# Side-chain substitutions in a minibinder against dihydroneopterin aldolase

The target is 7,8-dihydroneopterin aldolase from Porphyromonas, an enzyme of folate biosynthesis.

Target sequence: MQIHPEQTISLTDLEFYSFHGVLEQERVVGAHYLVSLSVSGSFEDAMRNDSIEDTVNYAELHRIAQEEMASPSDLLEHVVYRILARIGDMDSRKQIKEATVSITKKAPPIASFQGSGASFTATAVF

Starting binder, 64 residues: QSEIYKRFKKAAQKKVAEMGGKILSDEEEEELLEKYAGDDEELRKEFEEILELMREHLEEFDSQ

In silico complex, binder last:
């Protein structure tokens, strides 16, 4: 059996109530957000050895998302940037080749909006 | 806006965020008011206005 040399760890639809936005009302009353993130790279040693030291701990990925969502910003683009930067910084063993972060603002302040939300998504290569 | 108002607002926002965007109970609101305004009626009124704004927004969201 040959395992593909790239694997992915994901956290999907993490829920937050946060105070991002350019409008003063958004910064005061807040909104509901969903954050999804994935990291791709080399985790075969963790698969073979059953060792937490050989993987990227998804609890740490969750903590990064939680802390950055708790720090208000004008733009979701900037929040995505801050999360991607910290994902790169936490990877002491350089296992992550690529990370993708998506943030969705539910019920954005758009007149007559009838959707699930407004999103920004970006991918970083390390 | 005063420094105590900013601290109250941040504390109220932190509480709402920790609860996942749920409406604060009357008891939770009173705890915040007592801690940051005490018996100062002018501060209580000012702080109650921000709590009401947040509550109305959260109620509007839940009704959708």
């Amino acid at each position: 059996m040959q395992i593909h040399p790239e694997q992915t760890i994901s956290l999907t639809d993490l829920e937050f109530y946060s105070f991002h936005g350019v409008l003063e009302q958004e910064r005061v009353v807040g909104a509901h957000y969903l954050v999804s993130l994935s990291v791709s790279g080399s985790f075969e040693d963790a698969m073979r050895n059953d060792s937490i030291e050989d993987t990227v701990n998804y609890a740490e990925l969750h903590r990064i998302a939680q802390e950055e969502m708790a720090s208000p910003s004008d733009l979701l683009e900037h929040v995505v940037y801050r999360i991607l930067a910290r994902i790169g910084d936490m990877d002491s063993r350089k296992q992550i080749k690529e990370a993708t972060v998506s943030i969705t603002k539910k019920a954005p302040p758009i007149a007559s909006f009838q959707g699930s939300g407004a999103s920004f998504t970006a991918t970083a290569v390390f | 806006q005063s420094e105590i108002y900013k601290r109250f607002k941040k504390a109220a926002q932190k509480k709402v965020a920790e609860m996942g965007g749920k409406i604060l109970s009357d008891e939770e609101e009173e705890e915040l008011l007592e801690k940051y305004a005490g018996d100062d009626e002018e501060l209580r009124k000012e702080f109650e206005e921000i709590l009401e704004l947040m509550r109305e927004h959260l109620e509007e969201f839940d009704s959708q």

The target's site includes aromatic Tyr17 and Phe19, helical Val28 and Val29, and nearby His32 and Ala107, which the binder meets with its first and third helices. All structures and binding outcomes here are computational estimates, and none has been measured. Each variant modifies the incumbent, the best design so far, and its substitutions are kept only if it displaces that incumbent.

## 1. Gln13Asp, Met54Asn and Leu58Phe

Binder Gln13 packs on target Phe19 and hydrogen-bonds to the Arg27 and Val28 backbone; Met54 covers target Val29, and Leu58 target Tyr17. Should the binder carry these substitutions, its predicted affinity falls sharply. No reliable pose emerges. Short, polar Asp and Asn probably suit these nonpolar partners badly.

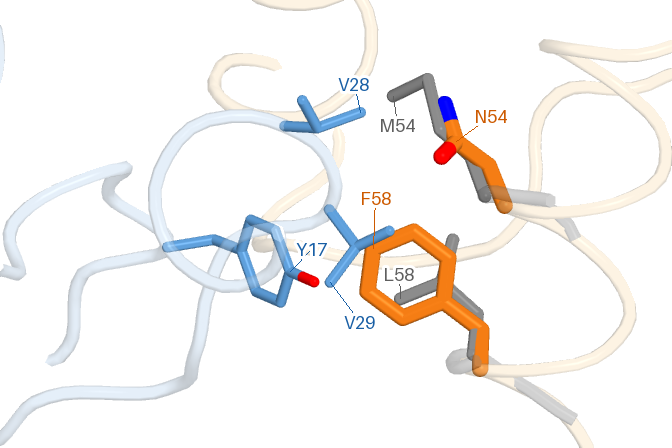
Met54Asn and Leu58Phe overlaid on the earlier pose near target Tyr17, Val28 and Val29, with old side chains gray, new ones orange and target residues blue. In every panel, a dashed line is a polar contact in that particular model; the text counts only contacts that most of the models share.

## 2. Leu53Val and Leu58Arg

Binder Leu53 grazes target Val29, while Leu58 rests on target Tyr17. Relative to the incumbent, the pair makes a poorer predicted binder. Its placement is uncertain, but arginine may bring charge to a spot that prefers leucine.

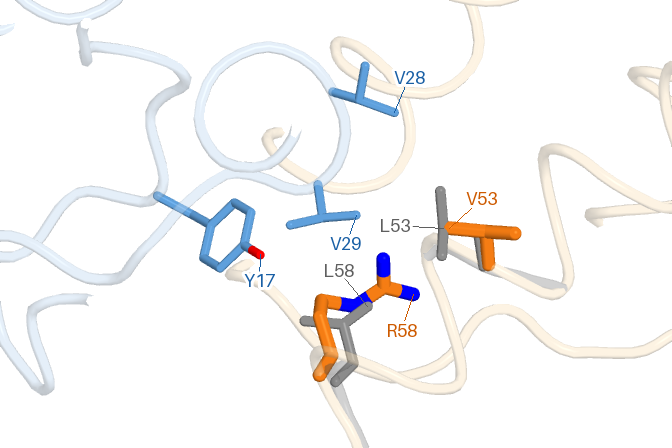
Leu58Arg and Leu53Val overlaid on the earlier pose near target Tyr17, Val28 and Val29.

## 3. Gln1Arg, Glu52Gln and Leu58Trp

Of the original residues, only Leu58 steadily touches the target, at Tyr17. With these substitutions, the modelled grip is much worse. No pose settles; the bulky tryptophan is the likeliest cause, as it alone replaces a contact residue.

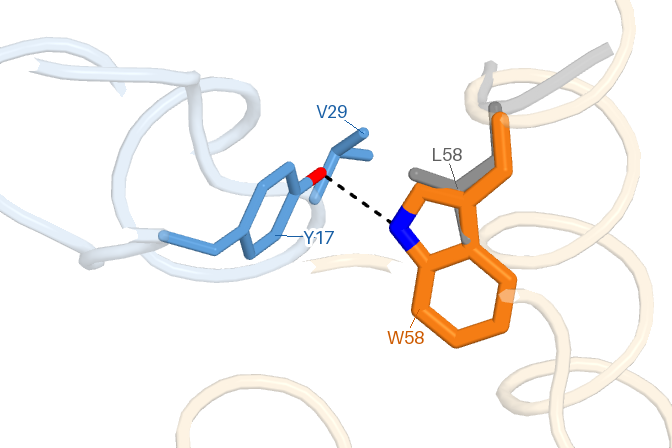
Leu58Trp beside target Tyr17 and Val29.

## 4. Gly20Ala, Met54His and His57Tyr

Binder Gly20 brushes target Tyr17 and His32. Met54 and His57 pack on target Val29, and His57 hydrogen-bonds to the Gly30 backbone. Grafting on these substitutions greatly loosens the predicted grip. The pose is unresolved, perhaps because both partners of Val29 change together.

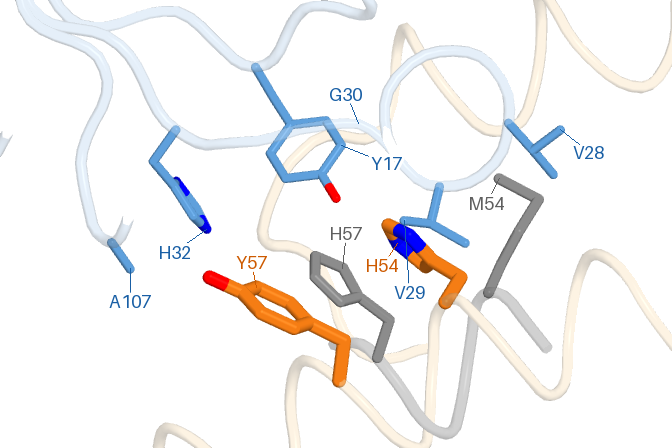
His57Tyr and Met54His overlaid on the earlier pose near target Tyr17, Val28, Val29, Gly30, His32 and Ala107.

## 5. Ala17Met and Gly21Ala

Both original residues skim target Tyr17, with Ala17 also near Phe19 and Gly21 near His32. Should the binder carry this pair, its expected affinity falls. No dependable pose explains why, although the binder's loop may need glycine's flexibility.

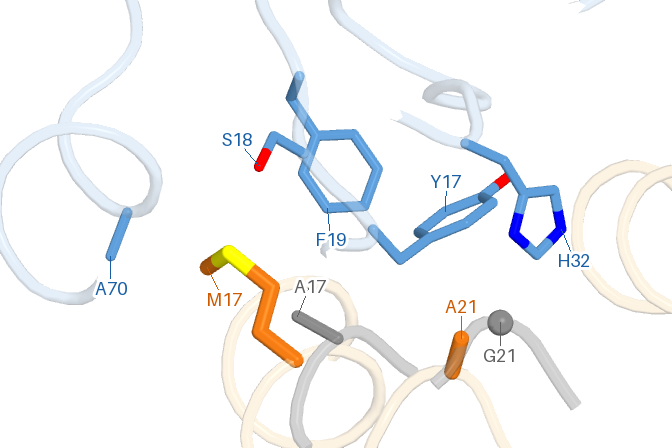
Ala17Met and Gly21Ala beside target Tyr17, Ser18, Phe19, His32 and Ala70.

## 6. Val16Arg, Gly20Asn and Met54Leu

Binder Val16 packs on target Tyr17, Gly20 lies near Tyr17 and His32, and Met54 covers Val29. The variant is predicted to bind about as well as the incumbent, which stays.

The pose shifts. Arg16 still packs on target Tyr17, while Asn20 skims Glu15, Phe16, Tyr17 and His32, and Leu54 grazes Val28. Binder Leu53 gains target Val28 and Phe61 gains Pro109, but His57 loses its packing and hydrogen bond, and Leu58 leaves Tyr17. Gains and losses apparently cancel.

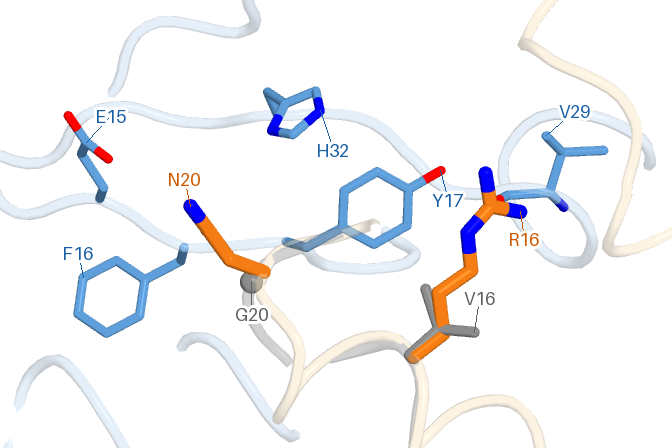
Gly20Asn and Val16Arg beside target Glu15, Phe16, Tyr17, Val29 and His32.

## 7. Gln1Arg, Glu60Ala and Phe61Trp

Binder Phe61 packs on target His32 and Ala107; Gln1 and Glu60 lack steady partners. With these substitutions, the binder is predicted to grip better and becomes the incumbent. Trp61 keeps the same partners, plausibly covering them more fully with its larger ring. Arg1 and Ala60 remain unengaged, though their contribution cannot be excluded.

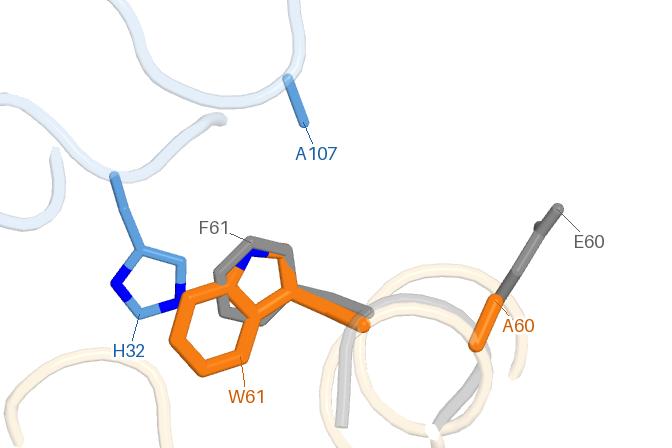
Phe61Trp and Glu60Ala beside target His32 and Ala107.

## 8. Val16Pro and Ile50Val

Binder Val16 rests on target Tyr17, and Ile50 on target Val28. Grafting on this pair loosens the computed grip considerably. No credible pose forms. Proline lacks the backbone hydrogen that helices use, and probably distorts the first helix.

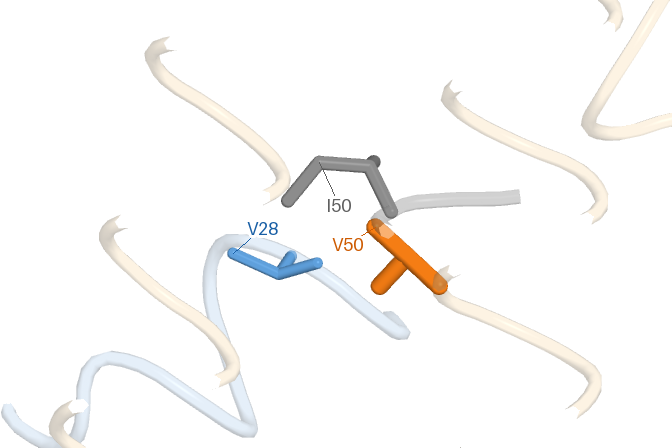
Ile50Val beside target Val28.

## 9. Lys9His and Ile50Tyr

Binder Lys9 grazes target Val28, on which Ile50 packs. Should the binder carry both substitutions, its predicted affinity drops. His9 makes no steady contact, yet Tyr50 packs on Val28 and hydrogen-bonds to its backbone, while binder Leu53 gains target Val29 and Trp61 gains Ala31. These contacts do not explain the decline.

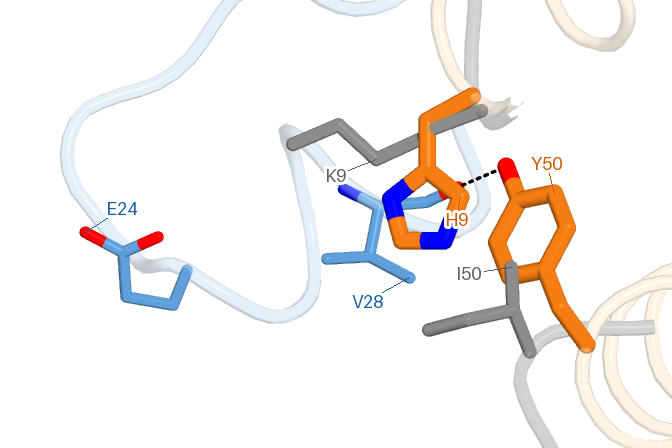
Ile50Tyr and Lys9His beside target Glu24 and Val28.

## 10. Gln13Pro and Met54Ala

In this incumbent both original residues pack on target Phe19, and Gln13 also bonds to the Arg27 and Val28 backbone. The pair makes a far poorer predicted binder, with no trustworthy pose. Proline cannot donate glutamine's hydrogen bonds and may kink the helix, while alanine probably leaves a gap.

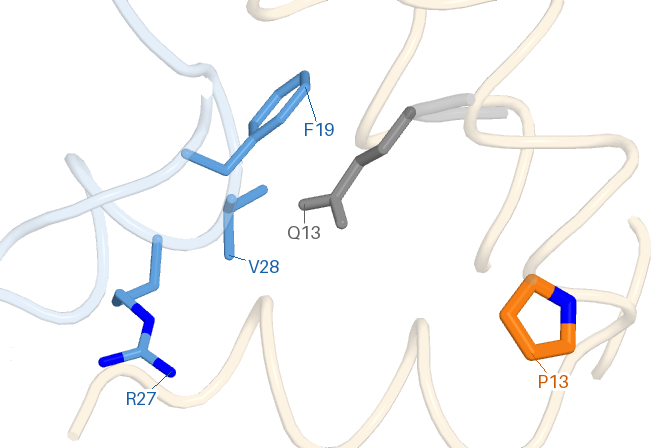
Gln13Pro overlaid on the earlier pose near target Phe19, Arg27 and Val28.

## 11. His57Val and Trp61His

Binder His57 engages target Val29 and the Gly30 backbone; Trp61 covers target His32 and Ala107. With these substitutions, the modelled grip is far worse and the placement uncertain. Both side chains shrink, likely sacrificing packing, and valine's cannot hydrogen-bond.

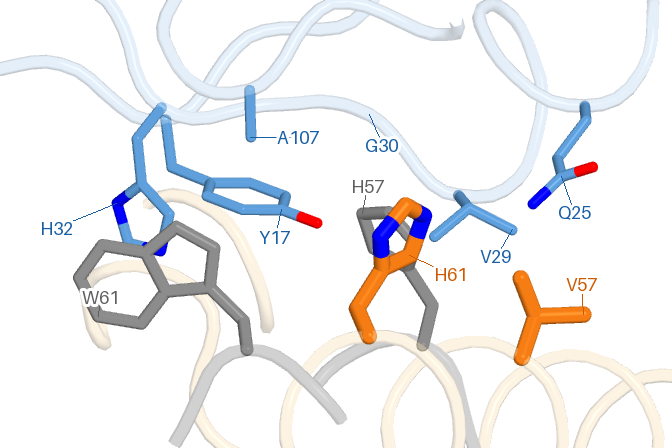
Trp61His and His57Val beside target Tyr17, Gln25, Val29, Gly30, His32 and Ala107.

## 12. Ile50Thr and Leu53Glu

Binder Ile50 packs on target Val28, and Leu53 lightly meets Val29. Grafting on this pair improves the predicted grip, giving a new incumbent. Thr50 only brushes Val28, but Glu53 packs on Val29 and binder Val16 gains target Phe19. Glutamate may lay its methylene groups against the valine while keeping its charge in water.

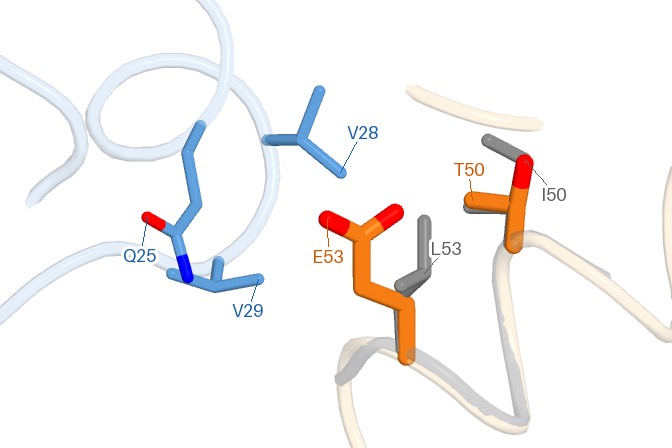
Leu53Glu and Ile50Thr beside target Gln25, Val28 and Val29.

## 13. Thr50Gln and Leu58Asp

Binder Thr50 skims target Val28, and Leu58 packs on Tyr17. Should the binder carry these substitutions, its expected affinity falls steeply, and no clear pose remains. Every replacement of Leu58 so far accompanies a loss, suggesting that both its size and its nonpolar character matter.

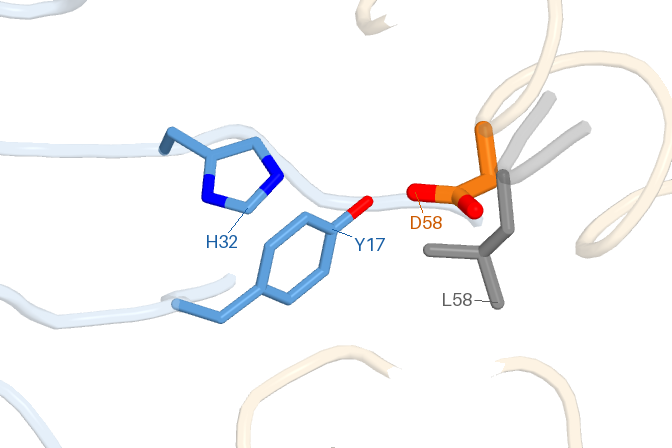
Leu58Asp overlaid on the earlier pose near target Tyr17 and His32.

## 14. Lys9Leu and Met54Leu

Binder Lys9 grazes target Val28, and Met54 now only brushes Val28 and Val29. The pair makes a better predicted binder and is carried forward. Leu9 packs on Val28, Leu54 on Val29, and binder Trp61 gains target Ala31. Leucines plausibly fit these valines well, although Met54Leu brought no net gain alongside the other substitutions of variant 6.

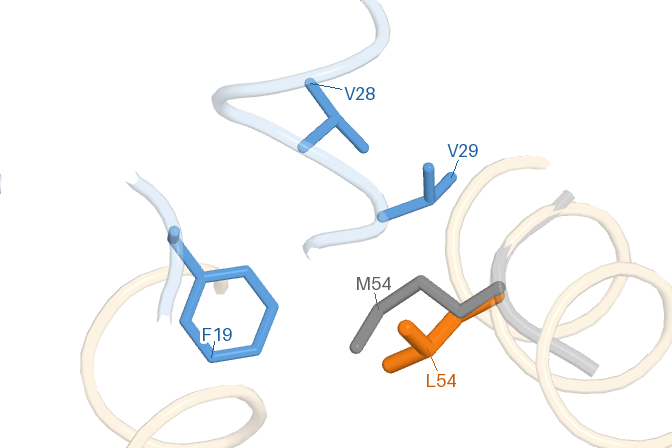
Met54Leu beside target Phe19, Val28 and Val29.

## 15. Glu53Asn and Leu54Trp

Both original residues pack on target Val29. With these substitutions, the binder is predicted to grip much worse. Trp54 packs on target Phe19 and Val29 and bonds to the Val29 backbone, but Asn53 loses contact and binder Val16 leaves Phe19. The large ring may crowd its neighbours, while asparagine may be too short.

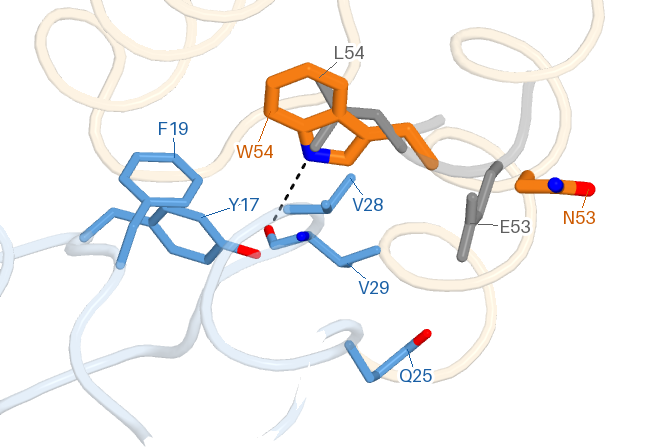
Leu54Trp and Glu53Asn beside target Tyr17, Phe19, Gln25, Val28 and Val29.

## 16. Ala12Val and Ala17Tyr

Binder Ala12 has no steady partner, and Ala17 skims target Tyr17 and Phe19. Grafting on this pair improves the computed grip, and the variant becomes the incumbent.

Val12 stays unengaged, but the new tyrosine packs on target Phe16, Gln66, Met69 and Ala70 and hydrogen-bonds to the Gln66 backbone. Binder Arg1 gains a salt bridge to target Glu24, and Trp61 reaches target Tyr17. The added surface probably outweighs the loss of the Gln13 bond to target Val28 and the His57 bond to target Gly30.

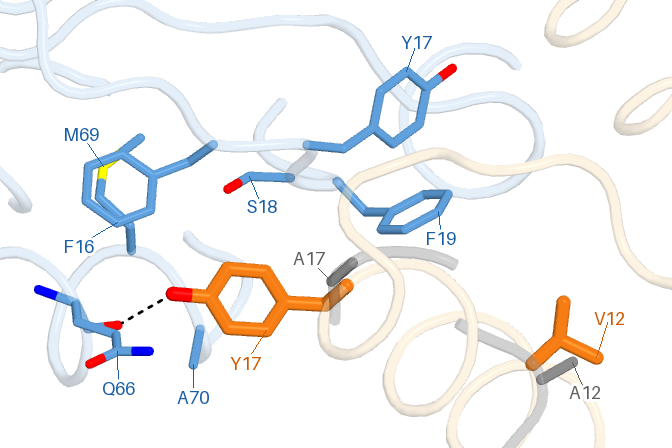
Ala17Tyr and Ala12Val beside target Phe16, Tyr17, Ser18, Phe19, Gln66, Met69 and Ala70.

## 17. Ser25Thr and Glu31Ala

Neither original residue steadily touches the target. Should the binder carry this pair, its predicted affinity holds about steady, and the incumbent stays. The replacements are equally unengaged, which likely explains the tie.

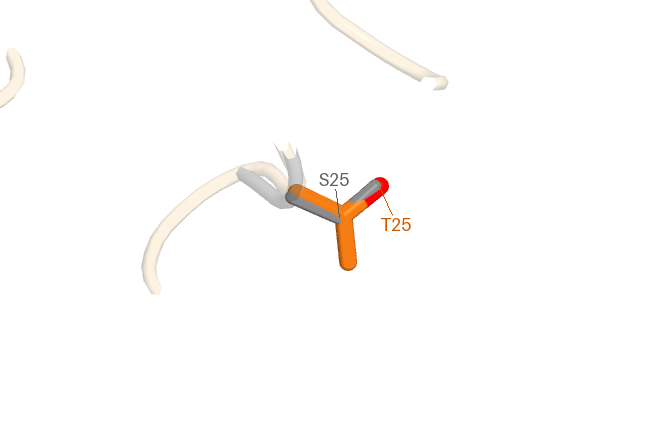
Ser25Thr, with no target residue close enough to draw.

## 18. Arg1His and Gln13Glu

Binder Arg1 pairs with target Glu24; Gln13 packs on target Phe19 and bonds to the Arg27 backbone. The substitutions make a much poorer predicted binder, without a reliable pose. Mostly neutral histidine probably forfeits the salt bridge, and charged glutamate cannot donate a hydrogen bond as glutamine does.

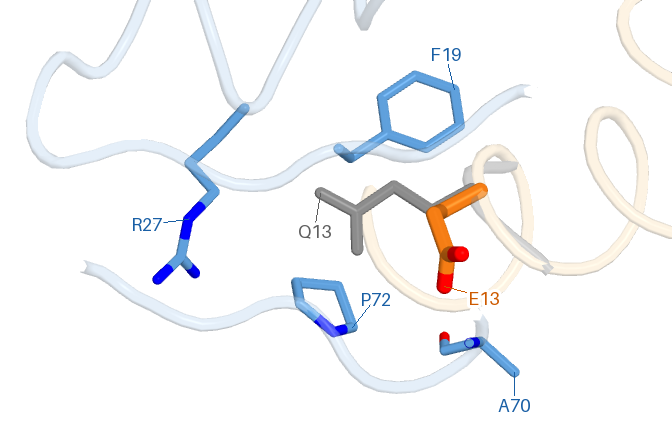
Gln13Glu overlaid on the earlier pose near target Phe19, Arg27, Ala70 and Pro72.

## 19. Asp26Glu and Glu31Ala

Both positions lie in the binder's second helix and lack steady target contacts. With this pair, the modelled grip is about the same, so the incumbent remains. Neither replacement engages the target, suggesting that these positions tolerate change.

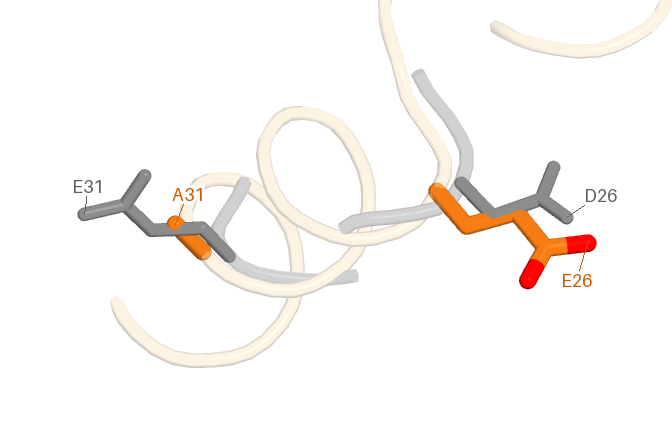
Asp26Glu and Glu31Ala, with no target residue close enough to draw.

## The resulting design

Variant 16 is the best overall, accumulating Gln1Arg, Lys9Leu, Ala12Val, Ala17Tyr, Ile50Thr, Leu53Glu, Met54Leu, Glu60Ala and Phe61Trp. Its interface is modelled with confidence, and it is predicted to bind far better than the starting design.

Final sequence: RSEIYKRFLKAVQKKVYEMGGKILSDEEEEELLEKYAGDDEELRKEFEETLEELREHLEAWDSQ

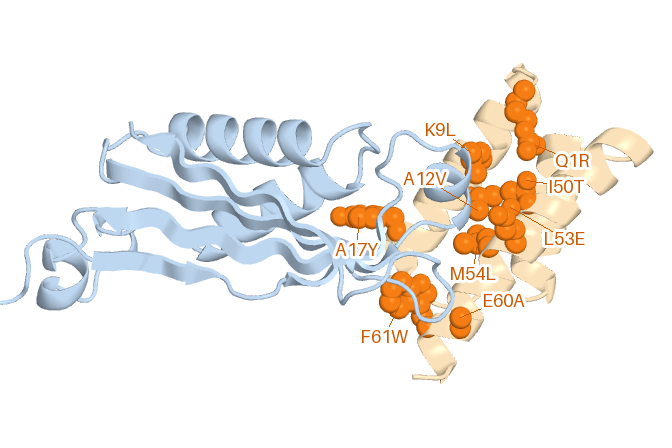
The final complex, with the target pale blue, the binder pale orange and side chains that differ from the start as orange spheres.

## What the predictions favor

Because substitutions always come in groups, individual preferences remain inferences. The predictions favor enclosing target Val28 and Val29 with binder Leu9, Glu53, Leu54 and His57, and covering target Tyr17 with Val16 and Leu58. Large aromatics suit two other positions: binder Tyr17 reaches target Phe16, Gln66, Met69 and Ala70, while Trp61 spans target Tyr17, Ala31, His32 and Lys106 through Pro109. Position 13 favors a neutral hydrogen-bond donor, glutamine, against target Phe19 and the Arg27 backbone, and Arg1 complements target Glu24.

The predictions disfavor proline in the first helix, acids at position 13, and charged or aromatic replacements for Leu58. They also argue against small, polar or oversized residues at 54, and against abandoning His57 or shrinking position 61 to histidine. This target appears to want well-fitted aliphatic packing on its valines, with added aromatic bulk at binder positions 17 and 61.